Designing an antibody Fv against a desulfoferrodoxin domain

The target is a desulfoferrodoxin ferrous iron-binding domain-containing protein from Bacteroidota: MKKIILPFIFLTLFALASKADPAKKVNLIYKSDTLSIEIVHPVKNANDHYIDLIIVLIDDKEFKTYKPKKQTNINAELMKIVIPKLKKGSEIVVKTRCNQFGNKNGSLDVQ

The starting Fv, numbered sequentially along each chain: VH: EVQLLESGGGLVQPGGSLRLSCAASGFTVGKYYMSWVRQAPGKGLEWVSAISAGGGSTYYADSVKGRFTISRDNSKNTLYLQMNSLRAEDTAVYYCAKYYNGEYYWGQGTLVTVSS VL: DIQMTQSPSSLSASVGDRVTITCRASQSDDSFINWYQQKPGKAPKLLIYADFLRHSGVPSRFSGSGSGTDFTLTISSLQPEDFATYYCQQESYSAITTFGQGTKVEIK

This is the structural model for those sequences.
């Protein structure tokens, strides 16, 4: 095995072994009565490794729960939800869970 | 059908070693977060150790760190817990558990008794 | 490690009573609380996951509530089959999980 290839193989193997379980970030935008949710969750296979639970809370009350069976793509779970006429100052919390263990939340105060 | 069967428990003296096995069927061990949870007689549940899906990371409770090692053998579809430097307080029933989609699937447990 | 403090340690109640068990986490992180029922000689059975969601097949008399560091399991009308030990469990994003010490529910 050539020495030049060995450092590359080490970097590749090290990167593959250093994977994320939870989402890295949950980004929320509320505009025109629509909540856009981006759950940043890089995976190798969106059918095997995905966000399996998404809970949307408005002012600490359950609004809606989603149980995806696969991820939108290998980089993120993406969704848009129509939530009419939220008052300025309402708090939106989105709680998320990876099917392979790990939790990550995002929050937003409505402007 | 998901099944988990623990084995390798028994009586051992303080300072001794045991290796617990968890034979899995109905799923591939290496694709799931797997854990060991113990319960001392008459006591509550205590999480002991876990291994991530794909095996990239291992985790240990402070009470066992440095003494116990979790591992798996994908060719035998088996999870292991190597227990060294055993103490009386390690006496418990040890459960193997699989995590997927918010669900824990438990084995029947294997008893480890550490007594002089 | 995060500490989960469960109370009471035990309680006695009659069939039909409302039972409330509480669990307090030492930290308010991105986490979910699960609740388990365990009968002697048996593995724990999941009742409530993700703070308040009822597991499939669990009777509606079981409910979970709470947020932040304080969580509650409620049995609205205790049945004879509900005497057992109940545990809360914290699932964190750090792959570490912690159980409360348990609450033994005795009928009568």
């Amino acid at each position: 095995m050539k020495k030049i290839i060995l450092p590359f193989i080490f970097l590749t193997l090290f990167a593959l072994a250093s994977k994320a379980d939870p989402a890295k970030k949950v980004n929320l935008i509320y505009k025109s009565d629509t909540l856009s949710i981006e759950i940043v969750h890089p995976v190798k296979n969106a059918n095997d490794h995905y966000i399996d639970l998404i809970i949307v809370l408005i002012d600490d009350k359950e609004f809606k729960t989603y149980k995806p069976k696969k991820q939108t793509n290998i980089n993120a779970e993406l969704m848009k939800i129509v939530i009419p006429k939220l008052k300025k100052g309402s708090e939106i919390v989105v709680k998320t869970r990876c099917n392979q263990f790990g939790n990550k939340n995002g929050s937003l105060d409505v402007q | 059908e998901v099944q988990l069967l623990e084995s390798g428990g028994g009586l051992v003296q303080p300072g001794g070693s045991l290796r617990l096995s968890c034979a899995a069927s109905g799923f591939t061990v290496g694709k799931y977060y797997m854990s060991w949870v113990r319960q001392a007689p008459g006591k509550g549940l205590e999480w002991v150790s876990a291994i991530s899906a794909g095996g990239g990371s291992t985790y240990y409770a402070d009470s066992v760190k440095g003494r116990f090692t979790i591992s798996r053998d994908n060719s035998k579809n088996t999870l292991y817990l190597q227990m060294n430097s055993l103490r009386a307080e390690d006496t418990a029933v040890y459960y193997c558990a699989k995590y997927y989609n918010g669900e824990y699937y438990w084995g029947q447990g294997t008893l480890v008794t550490v007594s002089s | 490690d995060i500490q989960m403090t469960q109370s009471p340690s035990s309680l006695s109640a009659s069939v039909g009573d409302r039972v409330t068990i509480t669990c307090r986490a030492s930290q308010s992180d991105d986490s979910f609380i699960n609740w388990y029922q365990q009968k002697p000689g048996k593995a724990p059975k999941l009742l409530i996951y993700a703070d308040f969601l009822r597991h499939s097949g669990v009777p509606s008399r079981f409910s979970g509530s709470g947020s932040g560091t304080d969580f509650t399991l409620t049995i609205s009308s205790l049945q004879p089959e509900d005497f057992a030990t109940y545990y809360c469990q914290q699932e964190s994003y750090s792959a570490i999980t912690t159980f409360g010490q348990g609450t033994k529910v005795e009928i009568k």

All structures and binding effects here are predicted by computation, not measured in a laboratory.

Step 1. Does light F52L help or harm binding, compared with the template (the best design so far, here the starting Fv)?

Result: It is predicted to harm binding. Light F52, in CDR-L2, rests against target I55, L57 and E62, whereas leucine keeps only E62. The pose shifts, light F32 loses target I55, and heavy Y100 loses its hydrogen bond to target N99. The broad ring seems necessary to cover this hydrophobic stretch of strand. The template is unchanged.

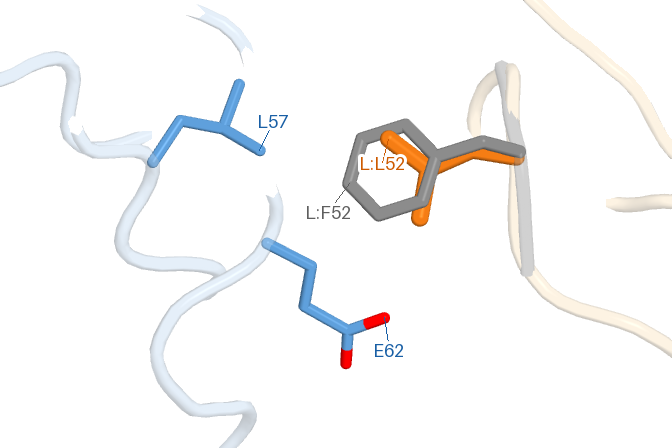
Light F52L near target L57 and E62, with the old binder laid onto the new pose, the old side chain gray, the new one orange and target residues blue. Here and below, any dashes link polar atoms that lie close in one sampled model; a bond that most other predictions lack is treated as absent in the text.

Step 2. What do heavy S52T and light A50L together do to binding?

Result: They greatly weaken predicted binding, and the pair is dropped. Heavy S52, in CDR-H2, only grazes target K19 and D21, and light A50, in CDR-L2, lies at the edge of contact with target L53 and I55. The variant has no reliable pose. Both replacements add bulk, so crowding is plausible, but this step cannot separate their effects.

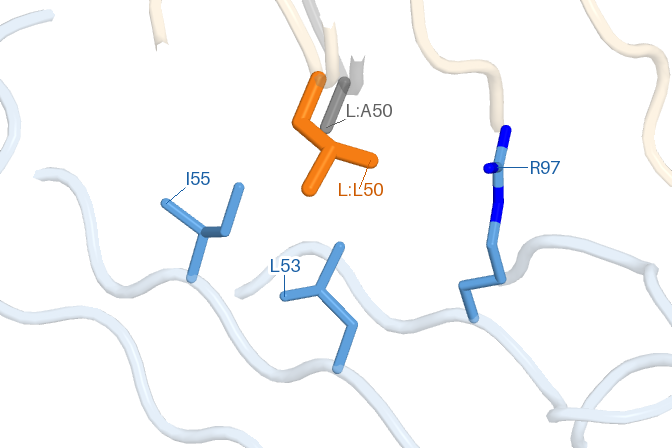
Light A50L with target L53, I55 and R97.

Step 3. What is the expected effect of light D30W?

Result: It is expected to diminish binding sharply, so D30 stays. This CDR-L1 aspartate lies against target K104 and N105 and hydrogen bonds to the N105 backbone. With tryptophan, no convincing complex emerges. A small acidic group probably suits this polar, lysine-bearing strand better than a large uncharged ring.

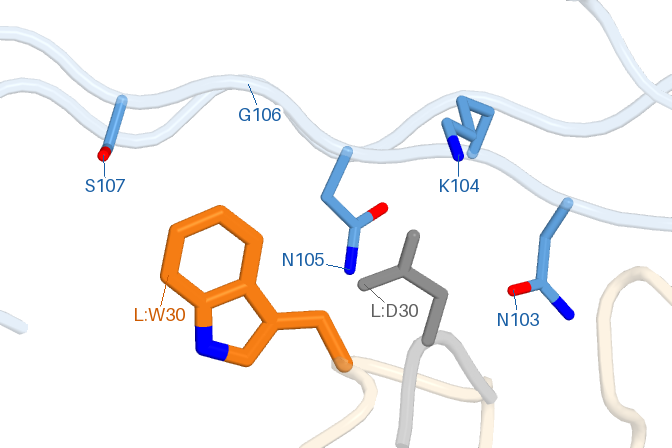
Light D30W beside target N103 through S107.

Step 4. Does light A50V help or harm?

Result: It harms predicted binding severely and is discarded. Alanine makes only faint contact with target L53 and I55, yet valine leaves the Fv without a dependable pose. Even hydrophobic neighbors apparently offer no room for a branched side chain here, which could also account for step 2.

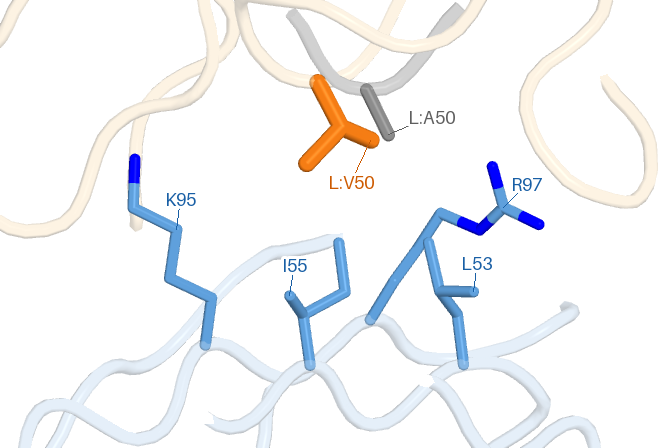
Light A50V among target L53, I55, K95 and R97.

Step 5. What happens to binding with light F32Y and light F52Y?

Result: Modelled binding becomes much weaker, and both phenylalanines stay. Light F32, in CDR-L1, nestles among target L53, I55, K95, R97 and N103, while light F52 covers target I55, L57 and E62. The variant cannot be placed with confidence. Each tyrosine adds a hydroxyl that needs space and a polar partner, which may be lacking at either site or both.

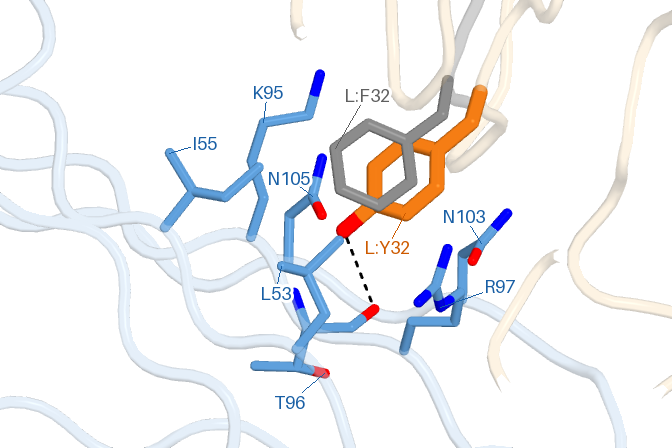
Light F32Y with target L53, I55, K95, R97 and N103.

Step 6. What effect is expected from heavy Y104G?

Result: A large loss of binding is expected, so the template stands. Heavy Y104, in CDR-H3, just brushes target F101, too little contact to explain why glycine yields no trustworthy pose. The ring may support the loop itself, whereas glycine leaves a gap and loosens the backbone.

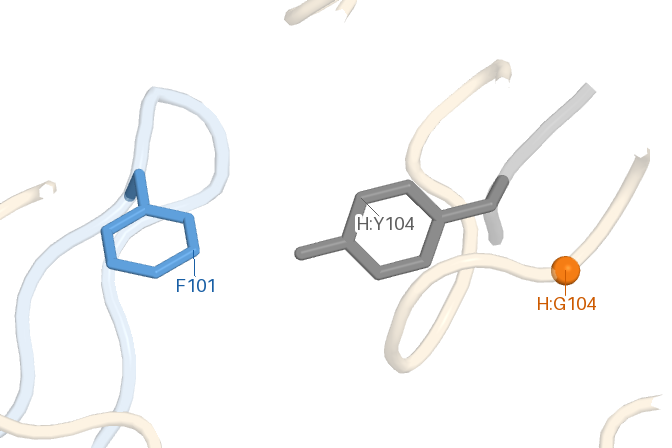
Heavy Y104G near target F101.

Step 7. Do heavy N101D and light A50L together help or harm?

Result: They are predicted to harm binding greatly, and neither is kept. Heavy N101, in CDR-H3, hydrogen bonds to target Y50, R97 and N99, partly through backbone atoms. The variant has no credible pose. Aspartate removes a side-chain donor and puts a negative charge near target D52. However, leucine again enlarges light A50, beside target L53 and I55, so the cost of N101D alone is unknown.

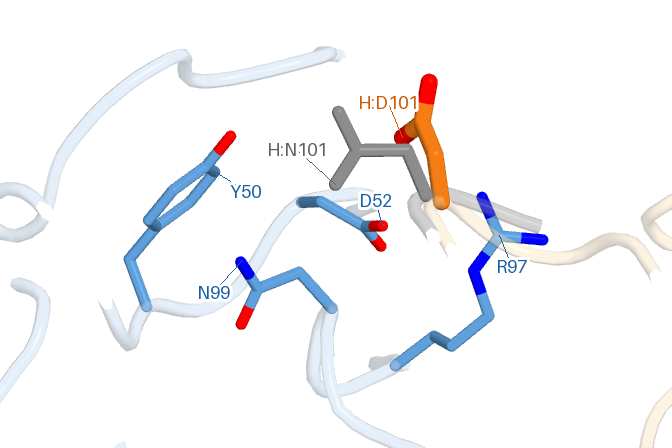
Heavy N101D with target Y50, D52, R97 and N99, the variant laid onto the earlier design's pose.

Step 8. What does heavy Y99E do to binding?

Result: It weakens computed binding drastically, and Y99 remains. This CDR-H3 tyrosine lies against target Q100 and F101, whereas the glutamate variant's position is uncertain. Trading an aromatic face for a charge likely deprives the target's phenylalanine of a nonpolar partner.

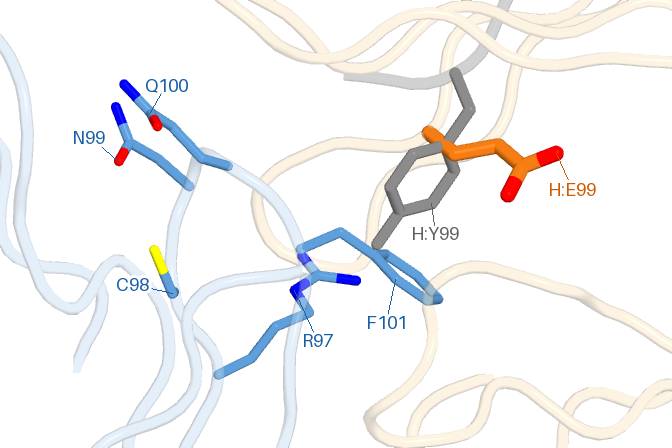
Heavy Y99E beside target R97 through F101.

Step 9. What is the expected effect of light Y93R?

Result: It is expected to have little effect, and the template keeps tyrosine. Light Y93, in CDR-L3, skims target P22, G102 and N103. Arginine brings a positive charge close to target K104, also positive. Heavy Y100 and N101 each lose a hydrogen bond to target N99, while light T97 gains contact with target F101. The changes may offset each other, or this side chain may matter little.

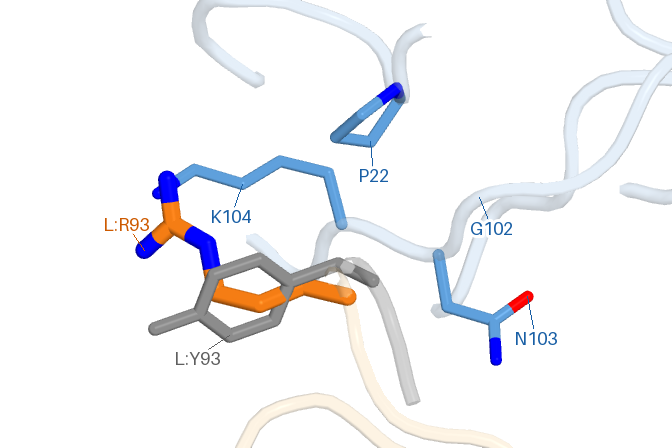
Light Y93R with target P22, G102, N103 and K104.

Step 10. Do heavy Y104F and light T97V together help or harm?

Result: They help predicted binding, and both enter the template. Heavy F104 keeps the ring and, like tyrosine, only brushes target F101. In CDR-L3, light T97 has no steady target contact, but valine settles against target F101. Exchanging a hydroxyl for a methyl plausibly suits that aromatic neighbor, although neither replacement can be credited alone. Elsewhere, heavy Y59 gains a hydrogen bond to the target K19 backbone, light S92 forms a backbone bond with target N103, and light A95 meets target A20.

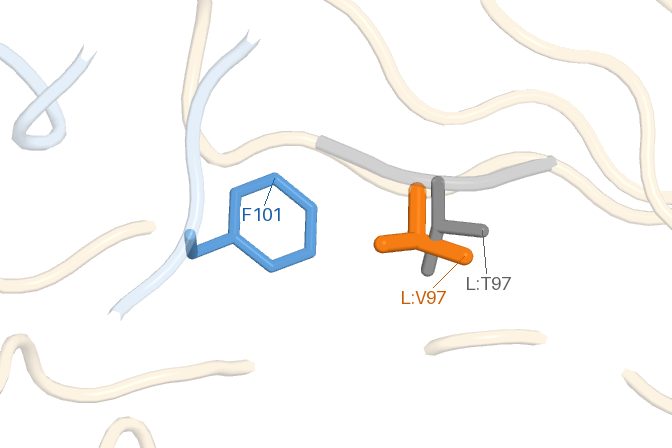
Light T97V beside target F101.

Step 11. What does heavy Y100S do to binding?

Result: It strengthens modelled binding and is carried forward. In the template, this CDR-H3 tyrosine makes only marginal contact with target Y50 and N99, and serine merely grazes N99. Neighboring heavy N101 gains a hydrogen bond to target Y50, though the heavy Y59 bond and the light A95 contact from step 10 drop away. Removing a bulky, little-used ring may let the loop sit better.

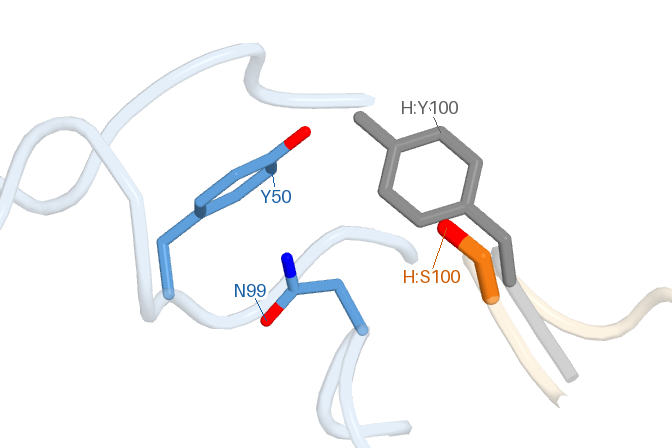
Heavy Y100S near target Y50 and N99.

Step 12. What effect is expected from light S31I?

Result: It is expected to enhance binding, and I31 joins the template. Serine and isoleucine at this CDR-L1 position make the same backbone hydrogen bond to target K95, so direct contacts do not explain the gain. Adjacent light D30 gives up a salt bridge with target K104 and contact with N105, but now lies against target N103 and bonds to it through its backbone. Light L53 also meets target L53. Isoleucine may work by adjusting the loop's shape.

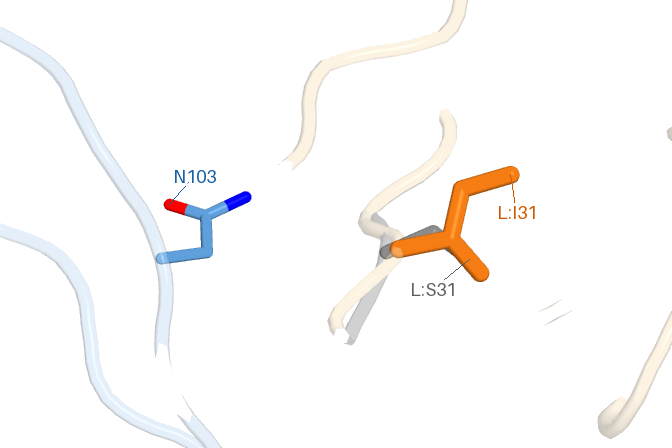
Light S31I with target N103.

Step 13. Do light I31S and light V97T together help or harm?

Result: They are predicted to harm binding badly, so I31 and V97 stay. Serine retains the backbone bond to target K95, and threonine still touches target F101. Light D30 leaves target N103 and returns to K104 and N105, while light Y93 meets target K104. Regaining the salt bridge evidently does not compensate. The loss fits step 12 in reverse, and a more polar neighbor for target F101 may add to it, but the shares are unknown.

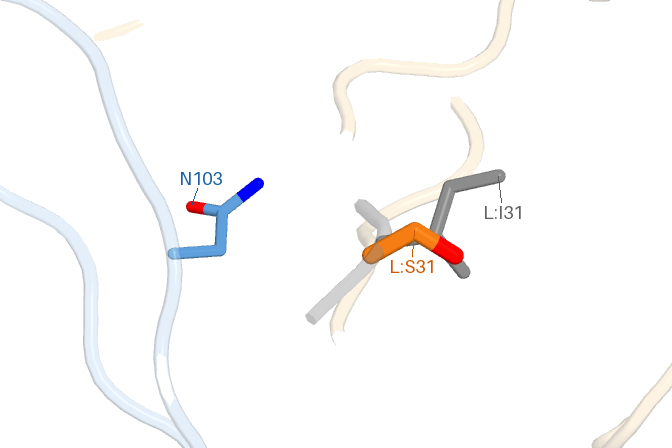
Light I31S with target N103.

Step 14. What do heavy S100N and light L53F do to binding?

Result: They weaken predicted binding greatly and are not retained. Heavy N100, like serine, hardly reaches target N99. In CDR-L2, the light chain's phenylalanine abandons leucine's contact with target L53 for target I55 and T65, and light A95 gains a backbone bond with target S18. The ring may fit this strand less well, or heavy position 100 may need to stay small. The contacts do not settle which.

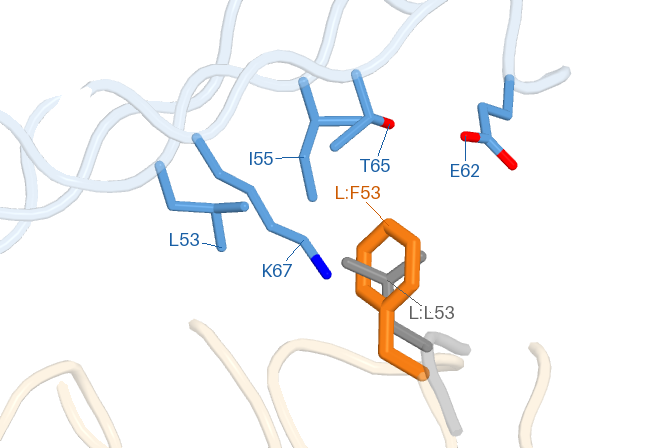
Light L53F among target L53, I55, E62, T65 and K67.

Step 15. What is the expected effect of light F32K?

Result: Binding is expected to fall steeply, and F32 is kept. Lysine hydrogen bonds to target N103 and the T96 backbone, but gives up the ring's packing against target L53, I55, K95 and R97. Light A95 gains a backbone bond with target S18, while heavy Y99 loses target Q100 and heavy N101 loses its bonds to target Y50 and D52. The new polar bonds seem a poor exchange for hydrophobic packing, especially with a positive charge near target K95 and R97.

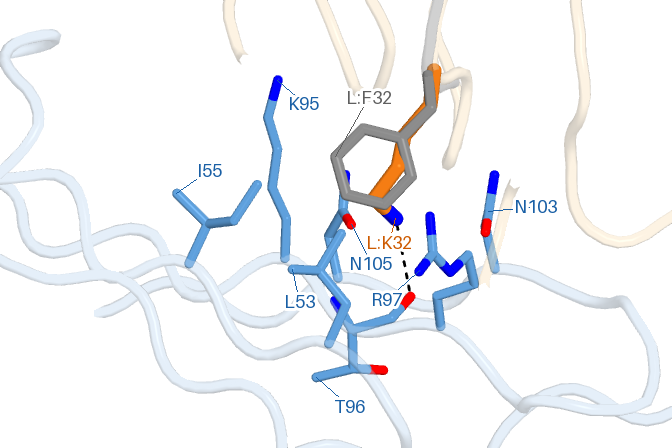
Light F32K with target L53, I55, K95, T96, R97 and N103.

The best design overall is the template from step 12, carrying heavy Y100S and Y104F with light S31I and T97V. It has a confidently modelled interface and is predicted to bind far better than the start.

Its sequence is: VH: EVQLLESGGGLVQPGGSLRLSCAASGFTVGKYYMSWVRQAPGKGLEWVSAISAGGGSTYYADSVKGRFTISRDNSKNTLYLQMNSLRAEDTAVYYCAKYSNGEFYWGQGTLVTVSS VL: DIQMTQSPSSLSASVGDRVTITCRASQSDDIFINWYQQKPGKAPKLLIYADFLRHSGVPSRFSGSGSGTDFTLTISSLQPEDFATYYCQQESYSAIVTFGQGTKVEIK

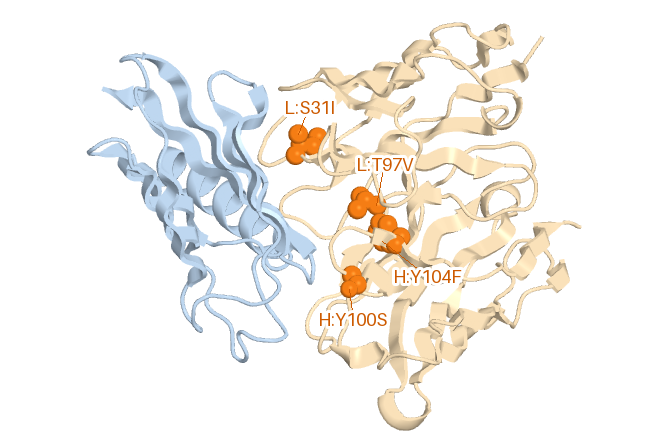
The final complex, with the target pale blue, the binder pale orange and side chains that differ from the start as orange spheres.

For this target, the predictions favor nonpolar cover over two patches. Phenylalanines at light 32 and 52 span the surface around target L53, I55 and L57, with a small alanine at light 50 and leucine at light 53. Target F101 is surrounded by heavy Y33 and Y99 and light E91, A95 and V97, with an aromatic ring at heavy 104 close by.

Around these patches, the predictions favor well-placed polar groups. Heavy N101 bonds to target Y50, D52, R97 and N99, next to a small serine at heavy 100. Light D30 follows target N103 to N105, with isoleucine beside it at light 31. Light D51 pairs with target K95 and light Y49 with target K67, though neither is tested by replacement.

The predictions argue against enlarging light 50, putting a bulky ring at light 30, shrinking light 52, stripping heavy 104 to glycine, or replacing the rings at light 32 and heavy 99 with charges. Even positions that scarcely contact the target can decide how well a design fares.